The target is a two-component transcriptional regulator from Betaproteobacteria.

Target sequence: MNTITTAEILVIEDDAIMREALADWLRAAGYRVRQAADGRAGLAAAKLAAPALVVTDIYMPGTSGAVVIAELKQGYPDIPIIAISGLFNSGHGMDVDTAIALGAARALAKPFKRGDLLRAVADLIGSPTR

Starting minibinder sequence: NDPNRRLRVDIYLAPDNKTVTMDAAWIDADGRVVDPDEFLVTFKKAPPGELVDEAIIARVLREIIAVLES

Predicted complex (target, then binder):
Amino acid sequence: MNTITTAEILVIEDDAIMREALADWLRAAGYRVRQAADGRAGLAAAKLAAPALVVTDIYMPGTSGAVVIAELKQGYPDIPIIAISGLFNSGHGMDVDTAIALGAARALAKPFKRGDLLRAVADLIGSPTR
Amino acid sequence: NDPNRRLRVDIYLAPDNKTVTMDAAWIDADGRVVDPDEFLVTFKKAPPGELVDEAIIARVLREIIAVLES
């Protein structure tokens, strides 16, 4: 019986192309990935099986990433969250700081590089054992 | 160092023209990704009541270029 467990990451992103790219990058790096297309689906997925880490977009229609972060921190305080933020009207200034204040462990601004995402994940939950 | 590498940018417009998604990767002469950690992705949604136009696309392209030059 293999005792090594592959960490599973939940990706919450409403844009299907970006969601698939994130999942592909994380899977190629050796992680298991579940996807959710909105915040409500993401919260339901976490309740079904708690992930090792959550990647969520901050600005989604419907249930916002701010609500997702707050509810995950309340229900699963030990699960690290990486928030993805966009620059809306440069100089707005609060997106990254807001995600960290809500409890995200890291925030990545769009556009972001694959290497920056993978580094943030590895810093928080380690590299896959395989 | 591949002196023949190229930057490939793929542009995806959502069917309702309210979102554009872009990814960018360096590729070699055979079309293979050569710097996978430099692969980047972004998206932009048009403001409410508007559609993605050429100005939005150009802005997102400039953002991608700025990241690659950093």

All structures and binding effects described here are computed predictions, not measurements.

## Variant 1

Problem: The binder changes T to H at position 21 and L to D at position 40. T21, in strand 2, hydrogen-bonds to target D15 and touches I17; L40, in strand 3, rests against target K113. What happens?

Solution: Predicted binding is reduced, and no reliable pose emerges. Histidine may crowd its site, or aspartate may suit the strand poorly, but their effects cannot be separated. The start remains the working design.

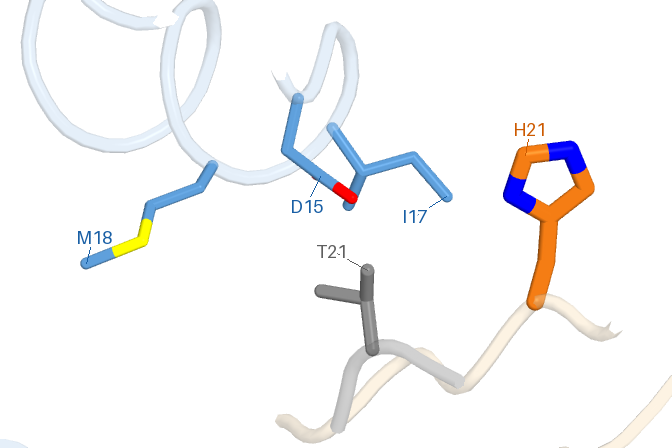
T to H at position 21, overlaid on the earlier pose, with the old side chain gray, the new orange, and target D15, I17 and M18 blue. In every panel, a dashed line is a polar contact in that particular model; a bond that most other predictions lack is treated as absent in the text.

## Variant 2

Problem: Binder loop residue P36 grazes target R114, while L40 meets target K113. What follows from P to Y at position 36 with L to Q at position 40?

Solution: The pair is predicted to destabilize the complex and is dropped. Without a dependable pose, lost loop rigidity or lost nonpolar packing are only possible explanations.

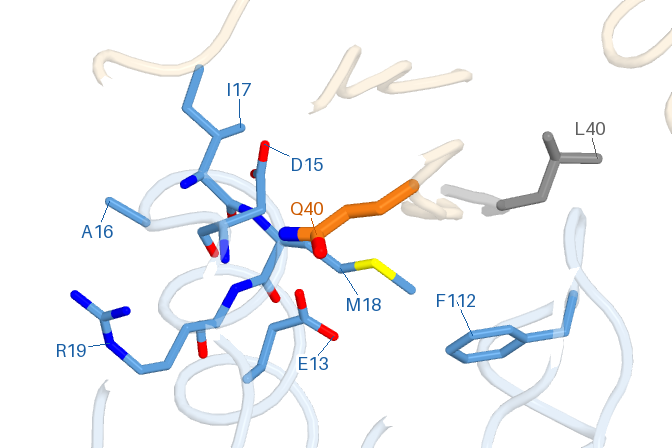
L to Q at position 40, overlaid on the earlier pose, with target residues including I17, M18 and F112.

## Variant 3

Problem: Binder Y12, in strand 1, touches target I17, and loop residue E38 forms a salt bridge with target K113. How do Y to D at position 12 and E to D at position 38 fare?

Solution: Predicted affinity is lower, so neither is kept. The pose is uncertain. A charge beside the target's nonpolar I17 may be costly, though neither substitution is tested alone.

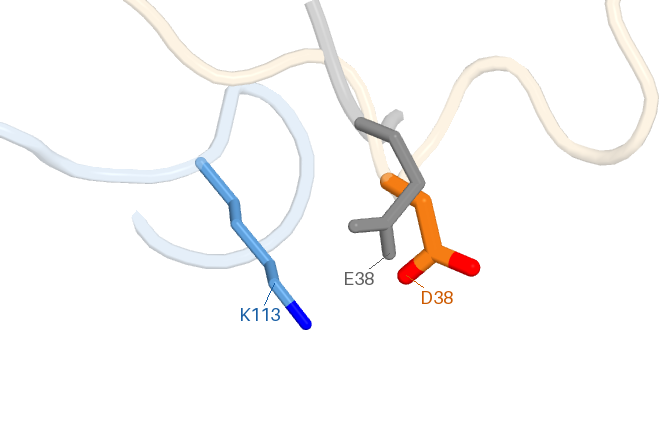
E to D at position 38, beside target K113.

## Variant 4

Problem: In strand 3, binder F43 lies against target E13, D15, M18, D57 and K110. What does F to T at position 43 do?

Solution: The variant is predicted to bind far more tightly and becomes the working design. T43 still touches target D15 and M18 and hydrogen-bonds to K110. A small hydroxyl-bearing side chain probably suits this charged pocket better than a phenyl ring. Elsewhere, binder F39 gains contact with target R114, while binder V41 loses its packing and backbone hydrogen bond with target F112.

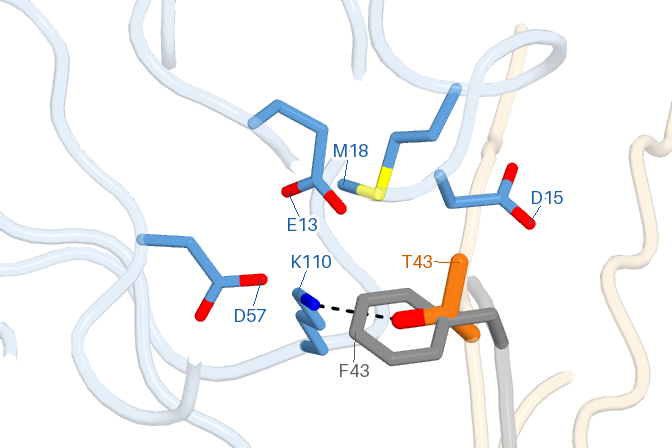
F to T at position 43, among target E13, D15, M18, D57 and K110.

## Variant 5

Problem: E63, on the binder's helix, contacts target P111. What is the effect of E to V at position 63?

Solution: Predicted binding is reduced, and E63 stays. Valine still reaches target P111, but binder I64 no longer does. A short, beta-branched residue may disturb the helix or how it sits on the target.

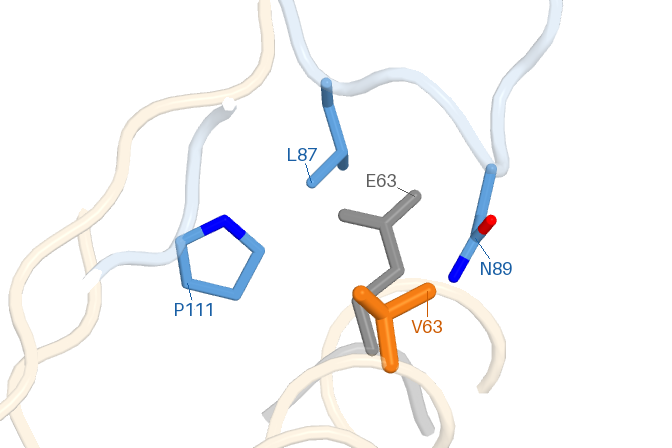
E to V at position 63, near target L87, N89 and P111.

## Variant 6

Problem: Binder loop residue F39 touches target W25 and R114, sharing a backbone hydrogen bond with the latter. How does F to Y at position 39 compare?

Solution: Predicted affinity is about the same, so the working design stands. Tyrosine keeps the hydrogen bond and W25 contact but loses packing against R114. Its hydroxyl apparently adds little.

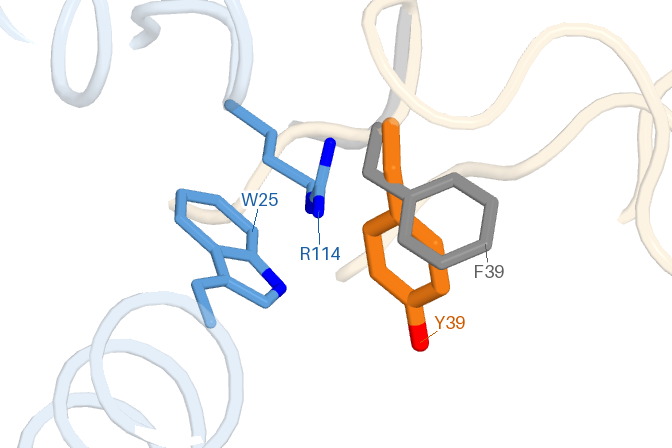
F to Y at position 39, beside target W25 and R114.

## Variant 7

Problem: With binder F39 still against target W25 and R114, what about F to Q at position 39?

Solution: This substitution is predicted to stabilize the complex and is carried forward. Glutamine makes the same contacts, so they do not explain the gain. A flexible polar chain may be more comfortable beside the charged arginine.

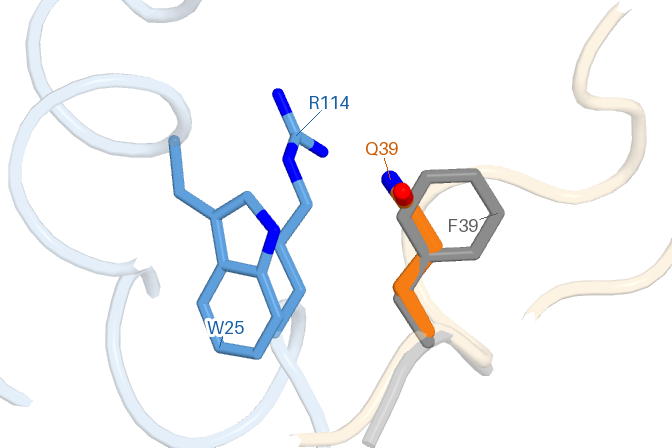
F to Q at position 39, beside target W25 and R114.

## Variant 8

Problem: Binder loop residue D37 forms a salt bridge with target R114 and meets G115 through packing and a backbone hydrogen bond. What comes of D to H at position 37?

Solution: Predicted binding is essentially unchanged, and D37 stays. Histidine retains only the backbone bond. Binder Q39 gains a hydrogen bond to target R114, perhaps offsetting the lost salt bridge.

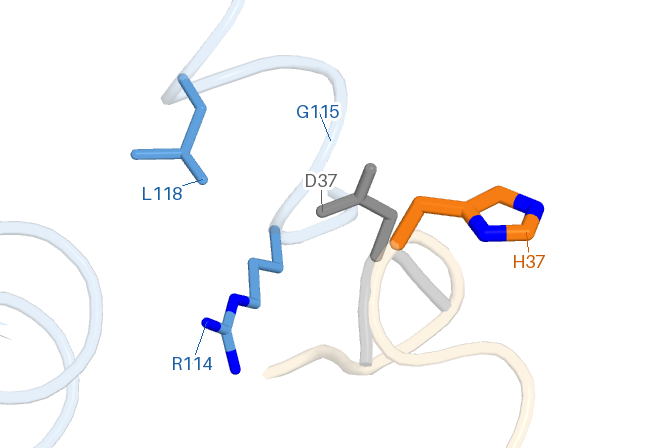
D to H at position 37, near target R114, G115 and L118.

## Variant 9

Problem: In strand 3, binder L40 now only brushes target W25, P111, F112 and K113, and binder K44 scarcely reaches target L87 and F88. What do L to V at position 40 and K to Y at position 44 bring?

Solution: Predicted affinity is higher, and both join the working design. V40 settles against target F112 and K113, and Y44 against L87 and F88. Binder K45 gains salt bridges to target E13 and D57, though it also nears the positive K110. Valine's preference for strands and tyrosine's cover of a hydrophobic patch could each contribute.

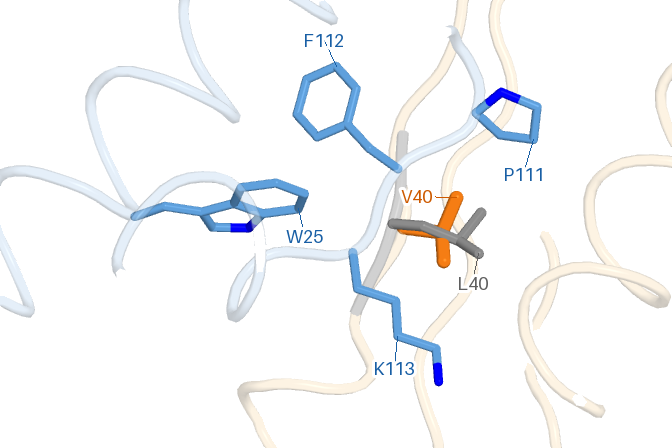
L to V at position 40, near target W25, P111, F112 and K113.

## Variant 10

Problem: Binder T43 touches target D15 and M18 and hydrogen-bonds to K110. With its neighbors changed, what does T to F at position 43 do?

Solution: The variant is predicted to bind more weakly, so T43 stays. The ring contacts target E13, D15 and M18 but cannot make the hydrogen bond. Binder K45 also loses its salt bridges to target E13 and D57 and its bond to the Y59 backbone, suggesting that bulk here disrupts the surrounding polar network.

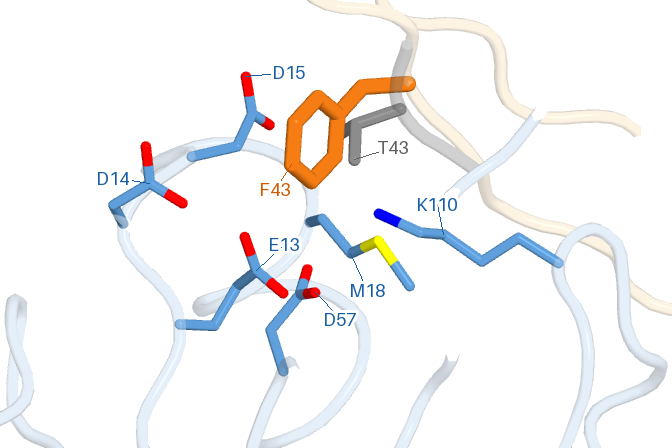
T to F at position 43, among target E13, D14, D15, M18, D57 and K110.

## Variant 11

Problem: Binder V41, in strand 3, contacts target M18, A21 and W25; helix residue L68 skims target K113. How do V to I at position 41 and L to A at position 68 fare?

Solution: Predicted binding is improved, and both are kept. I41 touches target M18, W25 and F112 and restores the backbone hydrogen bond to F112, while A68 makes no lasting contact. Binder V40 shifts from target K113 to P111, binder I64 also reaches P111, and binder S70 gains a backbone hydrogen bond to K113. Isoleucine may fill the hydrophobic site better, and alanine may let the helix settle; their shares are unknown.

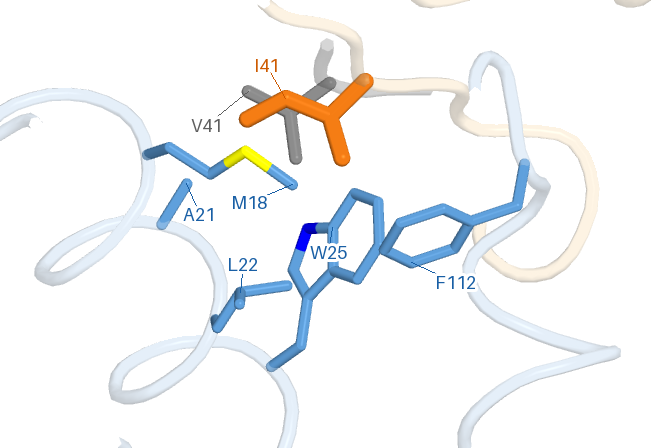
V to I at position 41, among target M18, A21, L22, W25 and F112.

## Variant 12

Problem: Binder K45, in strand 3, forms salt bridges with target E13, D14 and D57, touches Y59 and bonds to its backbone, and lies near K110. What follows from K to T at position 45?

Solution: Predicted affinity hardly moves, and K45 stays. Threonine has no persistent target contact. Lysine's attractions may be offset by repulsion from K110 and the cost of stripping water from charges.

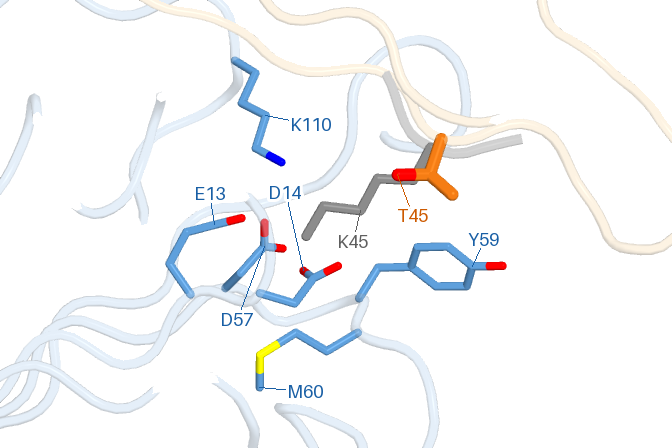
K to T at position 45, near target E13, D14, D57, Y59, M60 and K110.

## Variant 13

Problem: Binder V9, in strand 1, has no stable target contact, while E38 packs and pairs charges with target K113. What do V to I at position 9 and E to D at position 38 change?

Solution: Predicted binding stays about level, and neither is adopted. I9 remains off the interface. D38 loses the packing but keeps the salt bridge, which may be enough here.

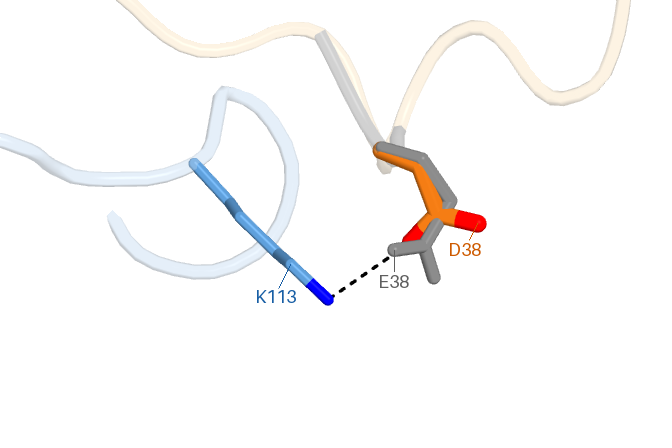
E to D at position 38, beside target K113.

## Variant 14

Problem: Binder Y12 touches target I17, and helix residue R59 touches target F88. What results from Y to V at position 12 with R to M at position 59?

Solution: The variant is predicted to bind about as tightly and is set aside. Both contacts persist, and binder P47 gains one with target H92. Nonpolar surface seems sufficient at both positions.

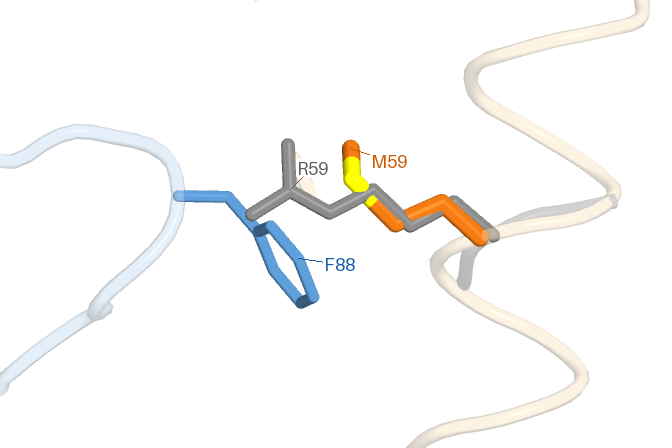
R to M at position 59, beside target F88.

## Variant 15

Problem: Binder loop residue P47 lightly contacts target Y59, and helix residue V67 rests on target P111 and K113. What about P to M at position 47 and V to D at position 67?

Solution: Predicted affinity is similar, leaving the working design in place. M47 only grazes Y59, and D67 keeps just P111. Binder E63 and I64 lose contact with target F88 and P111, respectively, so these helix contacts may be dispensable.

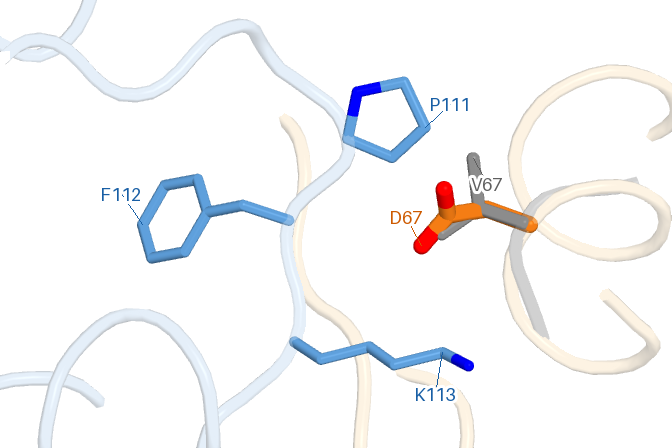
V to D at position 67, near target P111, F112 and K113.

## Variant 16

Problem: Binder E63 lies against target F88 and P111. What does E to F at position 63 do?

Solution: Predicted binding is effectively unchanged, and E63 stays. Phenylalanine keeps both contacts and adds target L87. Given valine's earlier result, reach or helix compatibility may matter more here than charge.

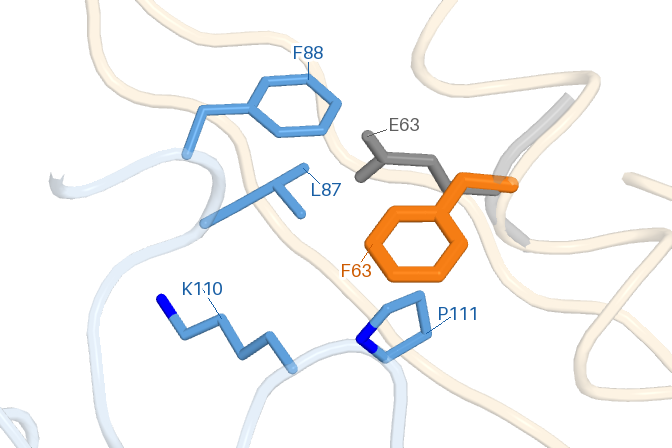
E to F at position 63, near target L87, F88, K110 and P111.

## What the predictions favor

The best design is variant 11, predicted to bind far more tightly than the start. It carries the new residues Q39, V40, I41, T43, Y44 and A68.

Final sequence: NDPNRRLRVDIYLAPDNKTVTMDAAWIDADGRVVDPDEQVITTYKAPPGELVDEAIIARVLREIIAVAES

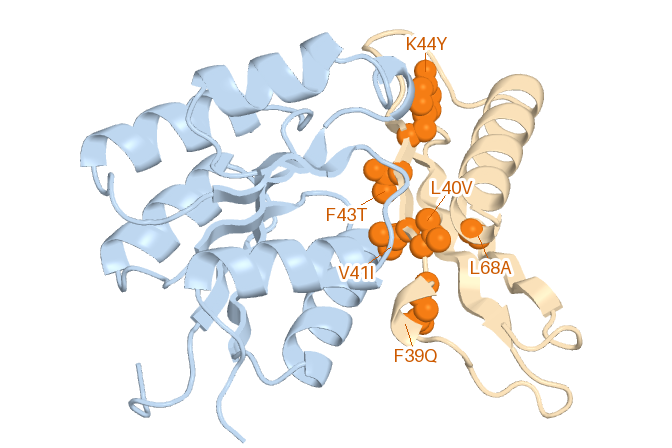
The final complex, with the target pale blue, the binder pale orange and side chains that differ from the start as orange spheres.

The modelled interface centers on binder positions 37 to 45, with backbone hydrogen bonds to target F112, R114 and G115. The clearest preference is for small, polar threonine at position 43, in the charged pocket by target K110. Glutamine is favored over an aromatic ring at 39. On evidence from paired substitutions, the predictions also favor beta-branched nonpolar residues at 40 and 41, against target M18, W25, P111 and F112, tyrosine at 44 beside target L87, and alanine at 68.

The predictions disfavor phenylalanine at binder position 43 and valine at 63. Polar residues at 40, histidine at 21, tyrosine at 36 and aspartate at 12 are suspect, though each is seen only in a pair. Salt bridges from 37 and 45 appear replaceable, and extra contacts alone do not ensure higher predicted affinity.